Target, a bacterial CRM domain-containing protein: MTQLKGFQRKYLRELAHSLKPVVSIGQKGITDAVIRTIDEALDTHELIKLKLLAFKEKDQKKEIIERIEVENKCEVAGTIGHTAILFRQHQDPEKRKITLP

Starting design, an antibody Fv: VH: DVQLQESGPSLVKPSQTLSLTCSVTGDSVTRNGFSWIRKFPGNRLEYMGYVHYRGRTIYNPSLKSRISITRDTSKNQYYLDLNSVTTEDTATYYCANTEGEYWGQGTLVTVSA VL: DIVLTQSPATLSVTPGNSVSLSCRASQSVFKFLHWYQQKSHESPRLLIKAVSERLSGIPSRFSGSGSGTDFTLSINSVETEDFGMYFCQQALKVIPTFGGGTKLEIK

Modelled complex:
Amino acid sequence: MTQLKGFQRKYLRELAHSLKPVVSIGQKGITDAVIRTIDEALDTHELIKLKLLAFKEKDQKKEIIERIEVENKCEVAGTIGHTAILFRQHQDPEKRKITLP
Amino acid sequence: DVQLQESGPSLVKPSQTLSLTCSVTGDSVTRNGFSWIRKFPGNRLEYMGYVHYRGRTIYNPSLKSRISITRDTSKNQYYLDLNSVTTEDTATYYCANTEGEYWGQGTLVTVSA
Amino acid sequence: DIVLTQSPATLSVTPGNSVSLSCRASQSVFKFLHWYQQKSHESPRLLIKAVSERLSGIPSRFSGSGSGTDFTLSINSVETEDFGMYFCQQALKVIPTFGGGTKLEIK
Repeated sequence: MTQLKGFQRKYLRELAHSLKPVVSIGQKGITDAVIRTIDEALDTHELIKLKLLAFKEKDQKKEIIERIEVENKCEVAGTIGHTAILFRQHQDPEKRKITLP
Repeated sequence: DVQLQESGPSLVKPSQTLSLTCSVTGDSVTRNGFSWIRKFPGNRLEYMGYVHYRGRTIYNPSLKSRISITRDTSKNQYYLDLNSVTTEDTATYYCANTEGEYWGQGTLVTVSA
Repeated sequence: DIVLTQSPATLSVTPGNSVSLSCRASQSVFKFLHWYQQKSHESPRLLIKAVSERLSGIPSRFSGSGSGTDFTLSINSVETEDFGMYFCQQALKVIPTFGGGTKLEIK
């Protein structure tokens, strides 16, 4: 599995700067509803933000993000404060909106 | 109104494949995730794996070489296949939704020569 | 794997008295800790999710507390229908694990 390079992560973080979070992950964790919302947002936008407000510690955020990467088959471009930036390229090349450097 | 029902054989011989069906009503295998969980003699519970609402599967690493979970979306059913069983696979097998709110009645499967 | 250790293994109580059941995790599971009840010849029943969130239809005499590695299920004024097995489950990891259970039995 090819992972994002550092300069690609930086590029994605810059693109994501003005995005609004699509969902907040609460104390209930990763529910089926949350998984569906993230999948739909990634299918549409390829690059999204999530709020992790319920998770104050770096280790907590890391665990939640790792689970999302497995559940939604996506990659993290960065974590800034209580926000995670997620990327999943559309499988149909004709529908891709983001060109990685 | 969500109901899950396990079905399949109660006796399987060692080295064979254990195959079970879960029938789901009141919910959809294409909207929510569904799992297989087993309870061994002595009250130990083991989460075996689940099928994601889009059809991807996630398995307990301890079973990865032997387990397969599949589904038939037209029948709203999902299935467990456990290959190469031994007597240590004797357990009560449950189907459940991934969030654990709905469980089948459970089916005892005995693996014996 | 995250190991959940439940204590005591067996808890004998007279109906009307209150009890506390312990679940300890081998590493922090934050608040991703659930409690199940399983009576004889029944399927597991989710009682409490995320440490303290009672599911609909669960009597208020059941309550949960704790965080990190130490968790408690409390049952105030135990009733005869409460006897059975109680399991904790961590749902932090993609594949959850269960504790070994506490048997609640009549004294």

The site combined a helical stretch of the target bearing D32, I35, R36, D39 and D43, another bearing Q60, E63, I64, R67, V70 and E71, and nearby loops. In the starting design, the heavy chain covered target T31 to D43 and reached V70 to K73 through CDR-H2. The light chain lay against target K28, G29, F55 and the stretch from D59 to V70. Residues are numbered sequentially along each chain, and antibody residues are marked heavy or light. All structures and outcomes described here were computed, and none was measured. Each mutant was compared with the baseline, the best design up to that point.

With heavy E99D/light F30Y, the modelled interface deteriorated sharply, and no reliable binding pose emerged. Heavy E99 in CDR-H3 had rested against target T31 and hydrogen-bonded to the backbone of target D32, while light F30 in CDR-L1 had covered target D59, Q60 and E63. A shorter aspartate might not reach that backbone, and tyrosine added a polar group to a packing contact, but their effects could not be separated.

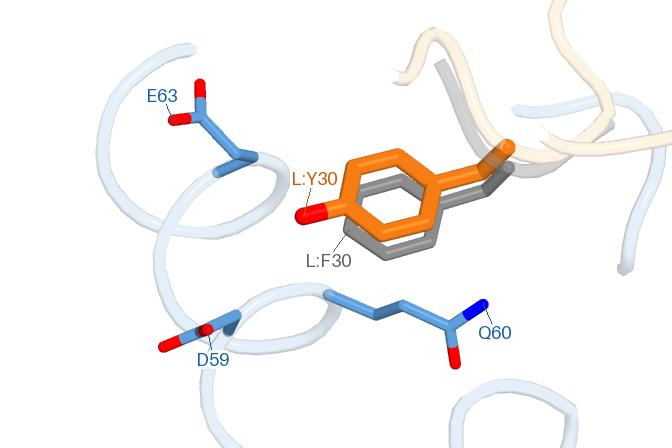
Light F30Y is shown near target D59, Q60 and E63, with the old side chain in gray, the new one in orange and target residues in blue. Throughout, dashed lines are the polar contacts of just the one model drawn; the text goes by what most predictions agree on, which may be fewer bonds.

Light A91V improved the modelled interface and became the baseline. This CDR-L3 residue hydrogen-bonded to target R67 through its backbone both before and after the change, so the contacts did not explain the gain. A side chain larger than alanine may have steadied the loop.

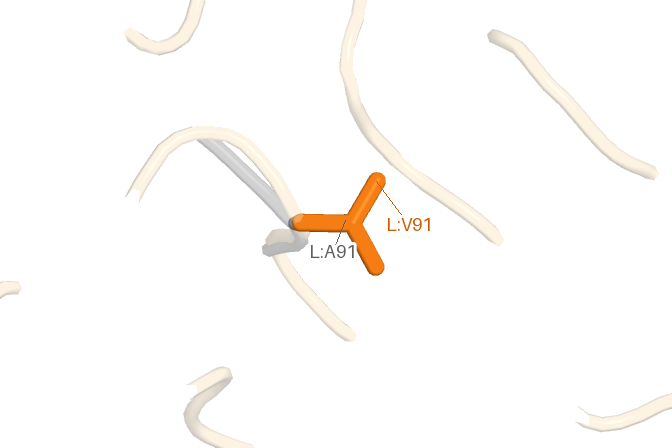
Light A91V is shown with no target residue close enough to be drawn.

Heavy G33S/E99L caused a large deterioration and left the antibody without a dependable placement. The backbone of heavy G33 in CDR-H1 had hydrogen-bonded to target D32, and the side chain of heavy E99 to the backbone of the same residue. Serine may have crowded this close approach, and leucine could not replace the glutamate's hydrogen bond. Either change could have been responsible.

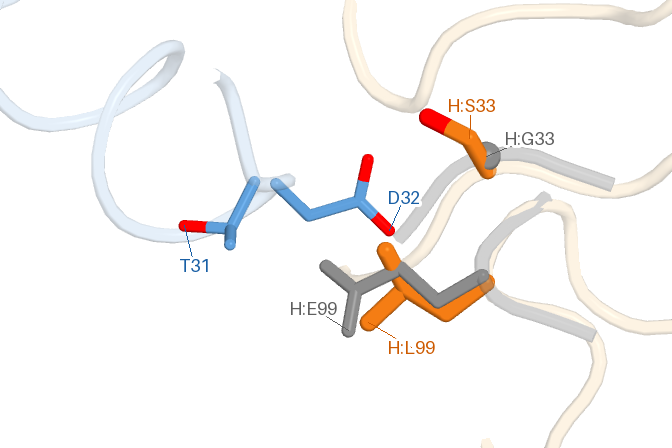
Heavy G33S/E99L is shown near target T31 and D32, with the mutant laid onto the baseline pose.

After heavy I58F, the modelled interface was essentially unchanged. The isoleucine in CDR-H2 had only grazed target V70 and E71, whereas phenylalanine settled against V70. An aromatic ring was a reasonable match for that nonpolar side chain, but the closer contact brought no clear benefit, and the baseline was retained.

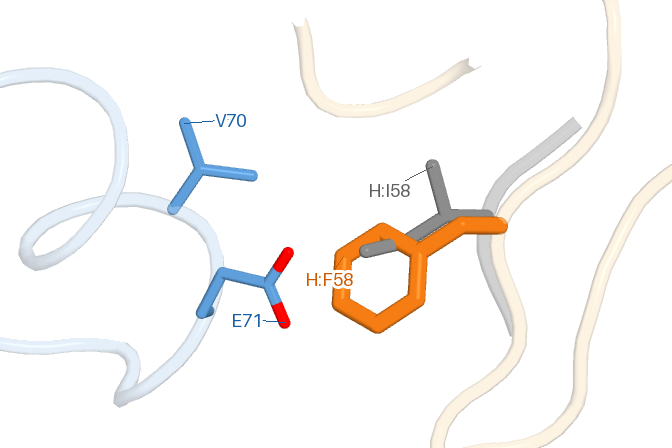
Heavy I58F is shown near target V70 and E71.

The modelled interface deteriorated with light F30Y alone. Phenylalanine had lain against target Q60 and E63 in this baseline. Tyrosine stayed on Q60 and hydrogen-bonded to its backbone, but no longer covered E63. The new bond apparently did not repay the lost packing or the cost of taking a hydroxyl out of water.

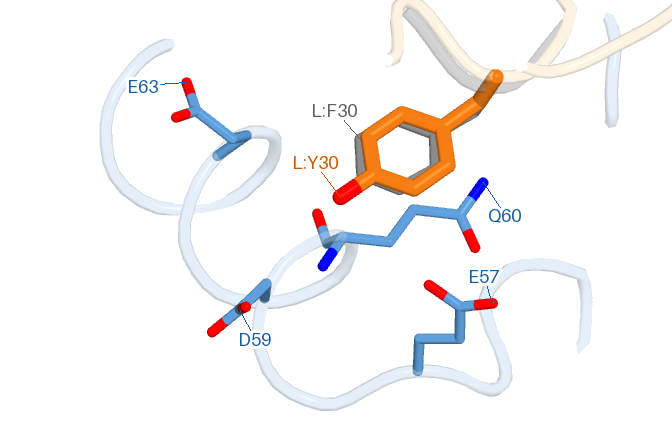
Light F30Y is shown near target E57, D59, Q60 and E63.

Light L92E led to a severe deterioration, with no trustworthy pose. The leucine in CDR-L3 had sat against target E63. Glutamate would put a negative charge next to that acidic residue, so repulsion and the loss of nonpolar contact were both plausible causes.

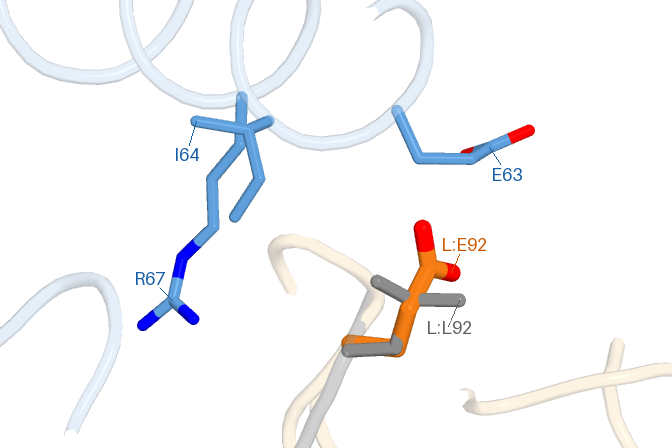
Light L92E is shown near target E63, I64 and R67.

Heavy G33A also made the modelled interface deteriorate greatly, and the complex could not be modelled reliably. Only a methyl group had been added where the glycine backbone bonded to target D32. Together with the earlier serine mutant, this suggested that the position had no room for a side chain or needed a backbone shape that glycine adopts most easily.

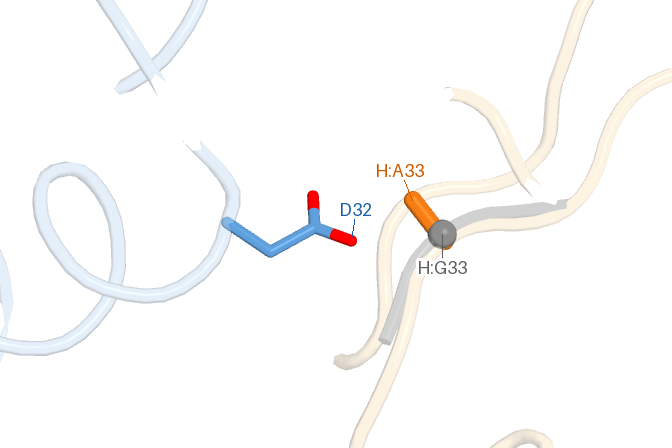
Heavy G33A is shown near target D32, with the mutant laid onto the baseline pose.

Light K31E made no appreciable difference and was not carried forward. Neither lysine nor glutamate at this CDR-L1 position touched the target consistently, which probably explained why a charge reversal was tolerated. The neighbouring light F30 picked up a contact with target E57.

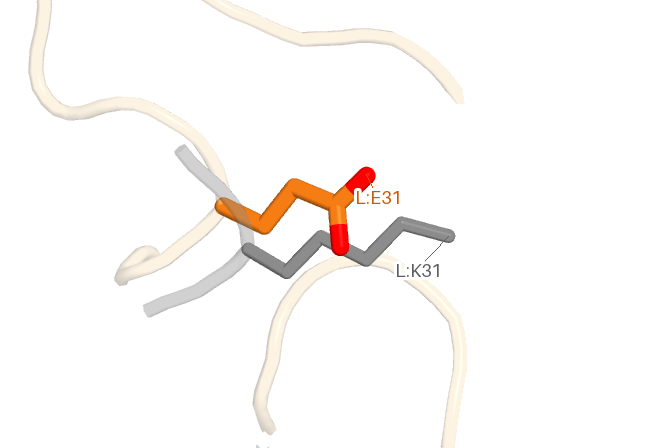
Light K31E is shown with no target residue near enough to appear.

Heavy H52D improved the modelled interface and was adopted into the baseline. The histidine in CDR-H2 had rested on target I35 and hydrogen-bonded to the backbone of target E71, while aspartate merely brushed E71. Packing was also lost between heavy R31 and target R36, heavy N32 and target D32, and heavy Y53 and target I35. However, heavy R56 gained a salt bridge to target D39, despite coming near target R88, and light F30 reached target E57. The benefit therefore seemed indirect, perhaps because the smaller, acidic residue let heavy R56 turn toward target D39.

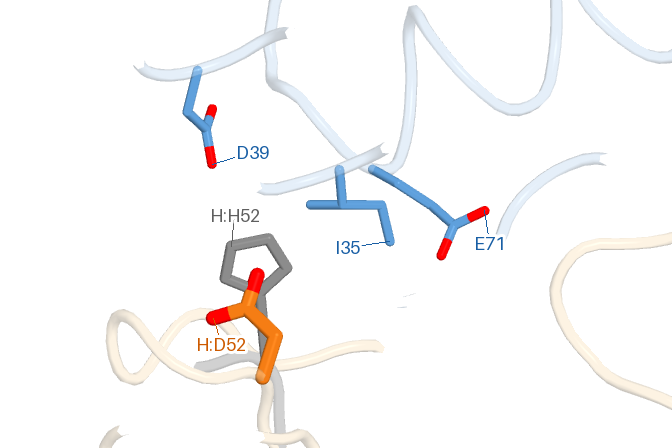
Heavy H52D is shown near target I35, D39 and E71.

Heavy R54N brought a deterioration. The arginine in CDR-H2 had lain along target D39 and formed salt bridges with D39 and D43, whereas the short, neutral asparagine hardly reached D39. Heavy N32 also lost its hydrogen bond to target R36, although heavy R56 gained one to the backbone of target E71. Pairing with the acidic helix evidently mattered more than the arginine's proximity to the like-charged target R88.

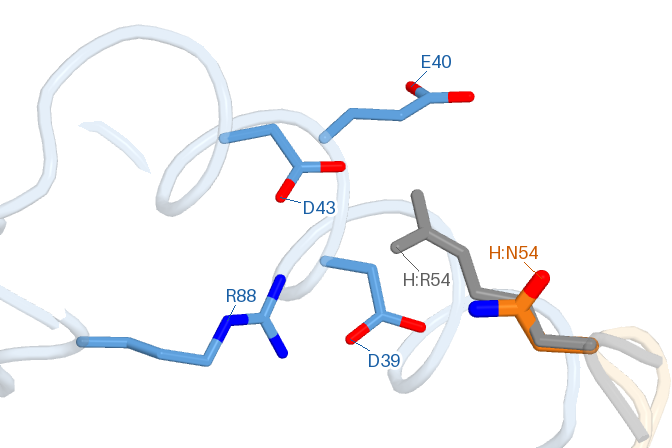
Heavy R54N is shown near target D39, E40, D43 and R88.

For heavy F34W/E99R, the modelled interface deteriorated drastically, and no consistent pose was found. Heavy F34 had made no lasting target contact, so a bulkier tryptophan might have disturbed the antibody's own packing. Arginine at heavy 99 removed the like-charge pairing with target D32, but also the carboxylate that had bonded to its backbone. Neither change was isolated.

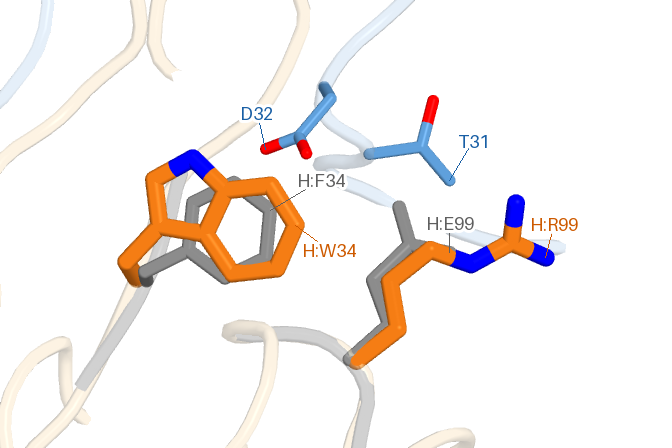
Heavy F34W/E99R is shown near target T31 and D32, with the mutant laid onto the baseline pose.

A large deterioration followed heavy R56G. The arginine had formed a salt bridge with target D39 and leaned against target K73, and glycine kept neither contact. Light F30 also came away from target E57 and D59, and a new hydrogen bond from heavy T98 to target D32 did not compensate. The long, basic side chain appeared to anchor CDR-H2 between the two parts of the site, although glycine may also have loosened the loop.

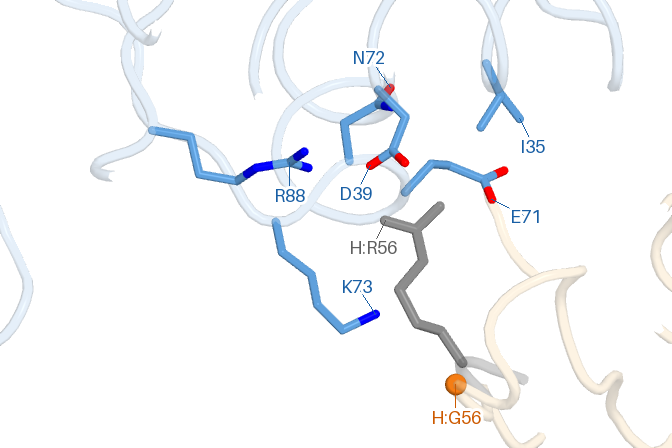
Heavy R56G is shown near target I35, D39, E71, N72, K73 and R88.

Heavy I58V/light K93E made the modelled interface deteriorate substantially. Heavy I58 had been touching target E71, and light K93 in CDR-L3 had formed a salt bridge with target E63. Neither replacement held a stable contact. Heavy N32 lost its bond to target R36 and light F30 left target E57 and D59, while heavy T98 gained a bond to target D32. Charge reversal beside target E63 was a likely contributor, but the shorter valine could also have played a part.

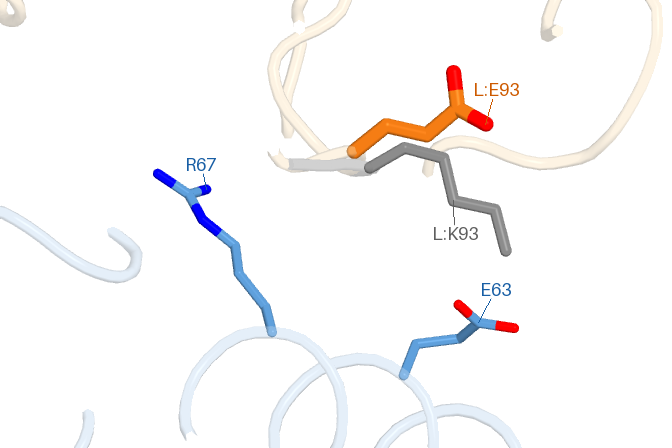
Light K93E is shown near target E63 and R67.

With heavy I58F/light K31E, the modelled interface improved, and both changes entered the baseline. Heavy F58 covered target V70 as well as E71, where isoleucine had reached only E71. Light E31 hydrogen-bonded to target Q27, which the lysine had not engaged, and heavy R56 gained a bond to the backbone of target E71. Each change had been neutral alone, but those mutants preceded heavy H52D. The gain could thus have depended on the pairing or on the altered CDR-H2.

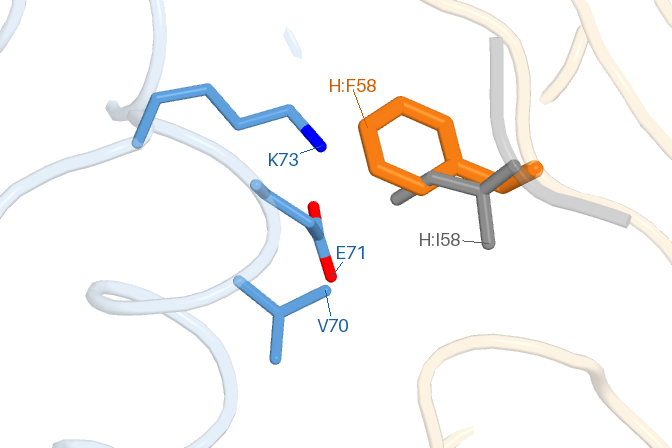
Heavy I58F is shown near target V70, E71 and K73.

Light V91Y left the modelled interface about level with the baseline and was not kept. Tyrosine preserved the backbone hydrogen bond to target R67 and added one to the backbone of target K28, which light F32 now also touched. Meanwhile, light L92 lost its own backbone bond to target R67. The position could evidently hold a large ring, with gains and losses that may have cancelled.

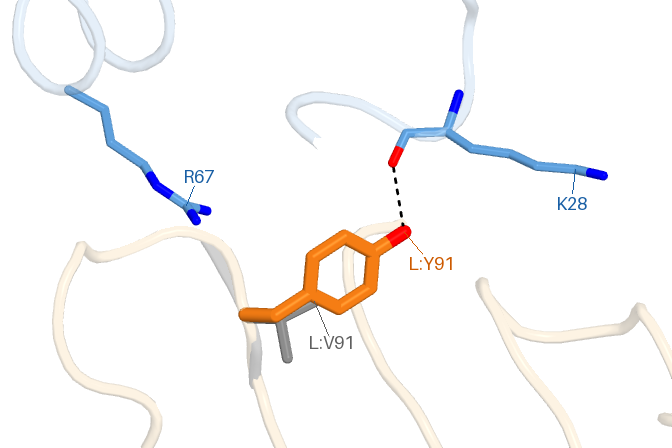
Light V91Y is shown near target K28 and R67.

The modelled interface deteriorated steeply with light V94D, which gave no credible pose. The valine in CDR-L3 had nestled against target V70 and E71. Aspartate would place a charge against the nonpolar V70 and near the acidic E71, probably a poor match for both.

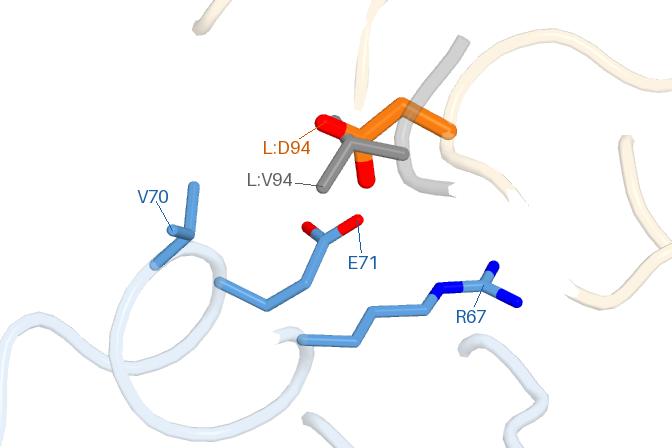
Light V94D is shown near target R67, V70 and E71.

Heavy F58I/light L92D produced a major deterioration. Isoleucine at heavy 58 kept the contact with target E71 but gave up V70, and heavy R56 lost its bond to the E71 backbone. At light 92, packing against target E63 and a backbone bond to target R67 gave way to a like-charge encounter with E63. The result with light L92E suggested that the acidic residue was the main problem, although the two changes were not separated here.

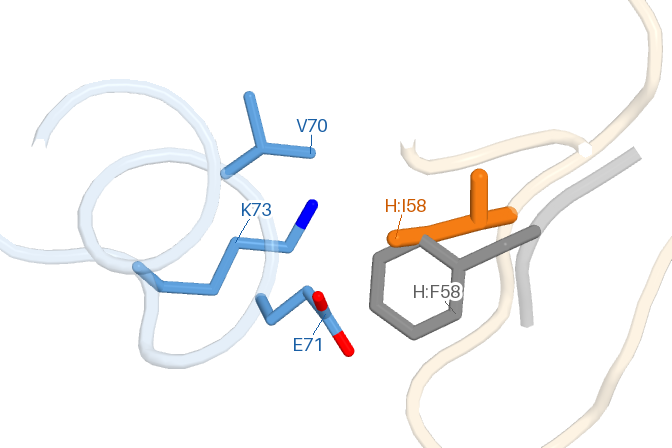
Heavy F58I is shown near target V70, E71 and K73.

Light E31D had little net effect, and the baseline stood. The shorter aspartate no longer hydrogen-bonded to target Q27. Heavy F58 gained a contact with target K73, while light F32 lost one with target F55. The bond to target Q27 therefore did not appear essential.

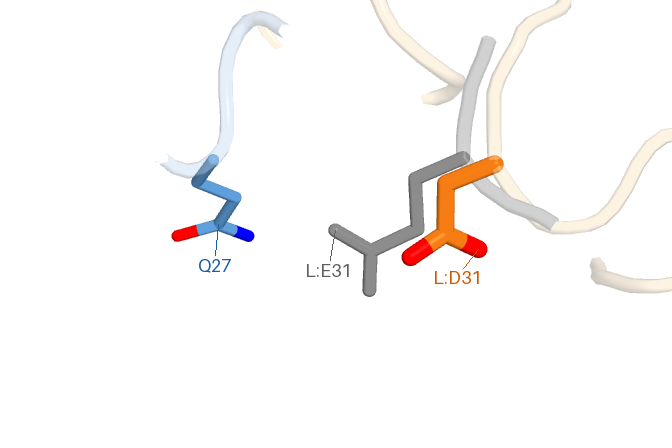
Light E31D is shown near target Q27.

The best design overall carried heavy H52D/I58F and light K31E/A91V. Its modelled interface was greatly improved over the start and was predicted with confidence.

Final design: VH: DVQLQESGPSLVKPSQTLSLTCSVTGDSVTRNGFSWIRKFPGNRLEYMGYVDYRGRTFYNPSLKSRISITRDTSKNQYYLDLNSVTTEDTATYYCANTEGEYWGQGTLVTVSA VL: DIVLTQSPATLSVTPGNSVSLSCRASQSVFEFLHWYQQKSHESPRLLIKAVSERLSGIPSRFSGSGSGTDFTLSINSVETEDFGMYFCQQVLKVIPTFGGGTKLEIK

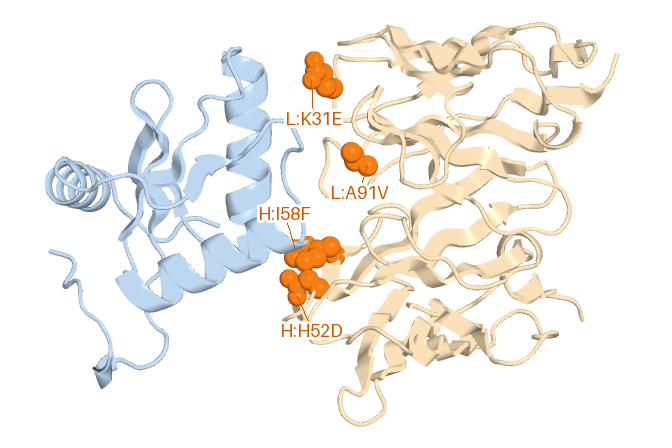
The whole final complex is shown with the target in pale blue, the antibody in pale orange and the side chains that differ from the start as orange spheres.

Taken together, the predictions favored long, basic side chains facing the target's acidic helices. Heavy R54 and R56 paired with target D39, and heavy R54 also with target D43, and removing either arginine was costly. Light K93 met target E63 in the same way, though it was changed only in combination. Near target D32, the predictions favored glycine at heavy 33, where even alanine was not tolerated. Heavy E99 also appeared worth keeping, but every replacement there came with a second change.

Along target Q60 to E71, the models preferred nonpolar side chains: phenylalanine over tyrosine at light 30, leucine at light 92, valine at light 94 and, in the later background, possibly phenylalanine at heavy 58. Aspartate was favored over histidine at heavy 52, apparently through its effect on neighbours. Light 91 did better with valine than alanine and also accepted tyrosine, while light 31 tolerated either charge. Heavy Y50, heavy Y53, light F32 and light E53 contacted the target throughout the start and final models but were never varied. The clearest things to avoid, according to the predictions, were a side chain at heavy 33, loss of the CDR-H2 arginines, and acidic residues at light 92 to 94, facing target E63 and E71.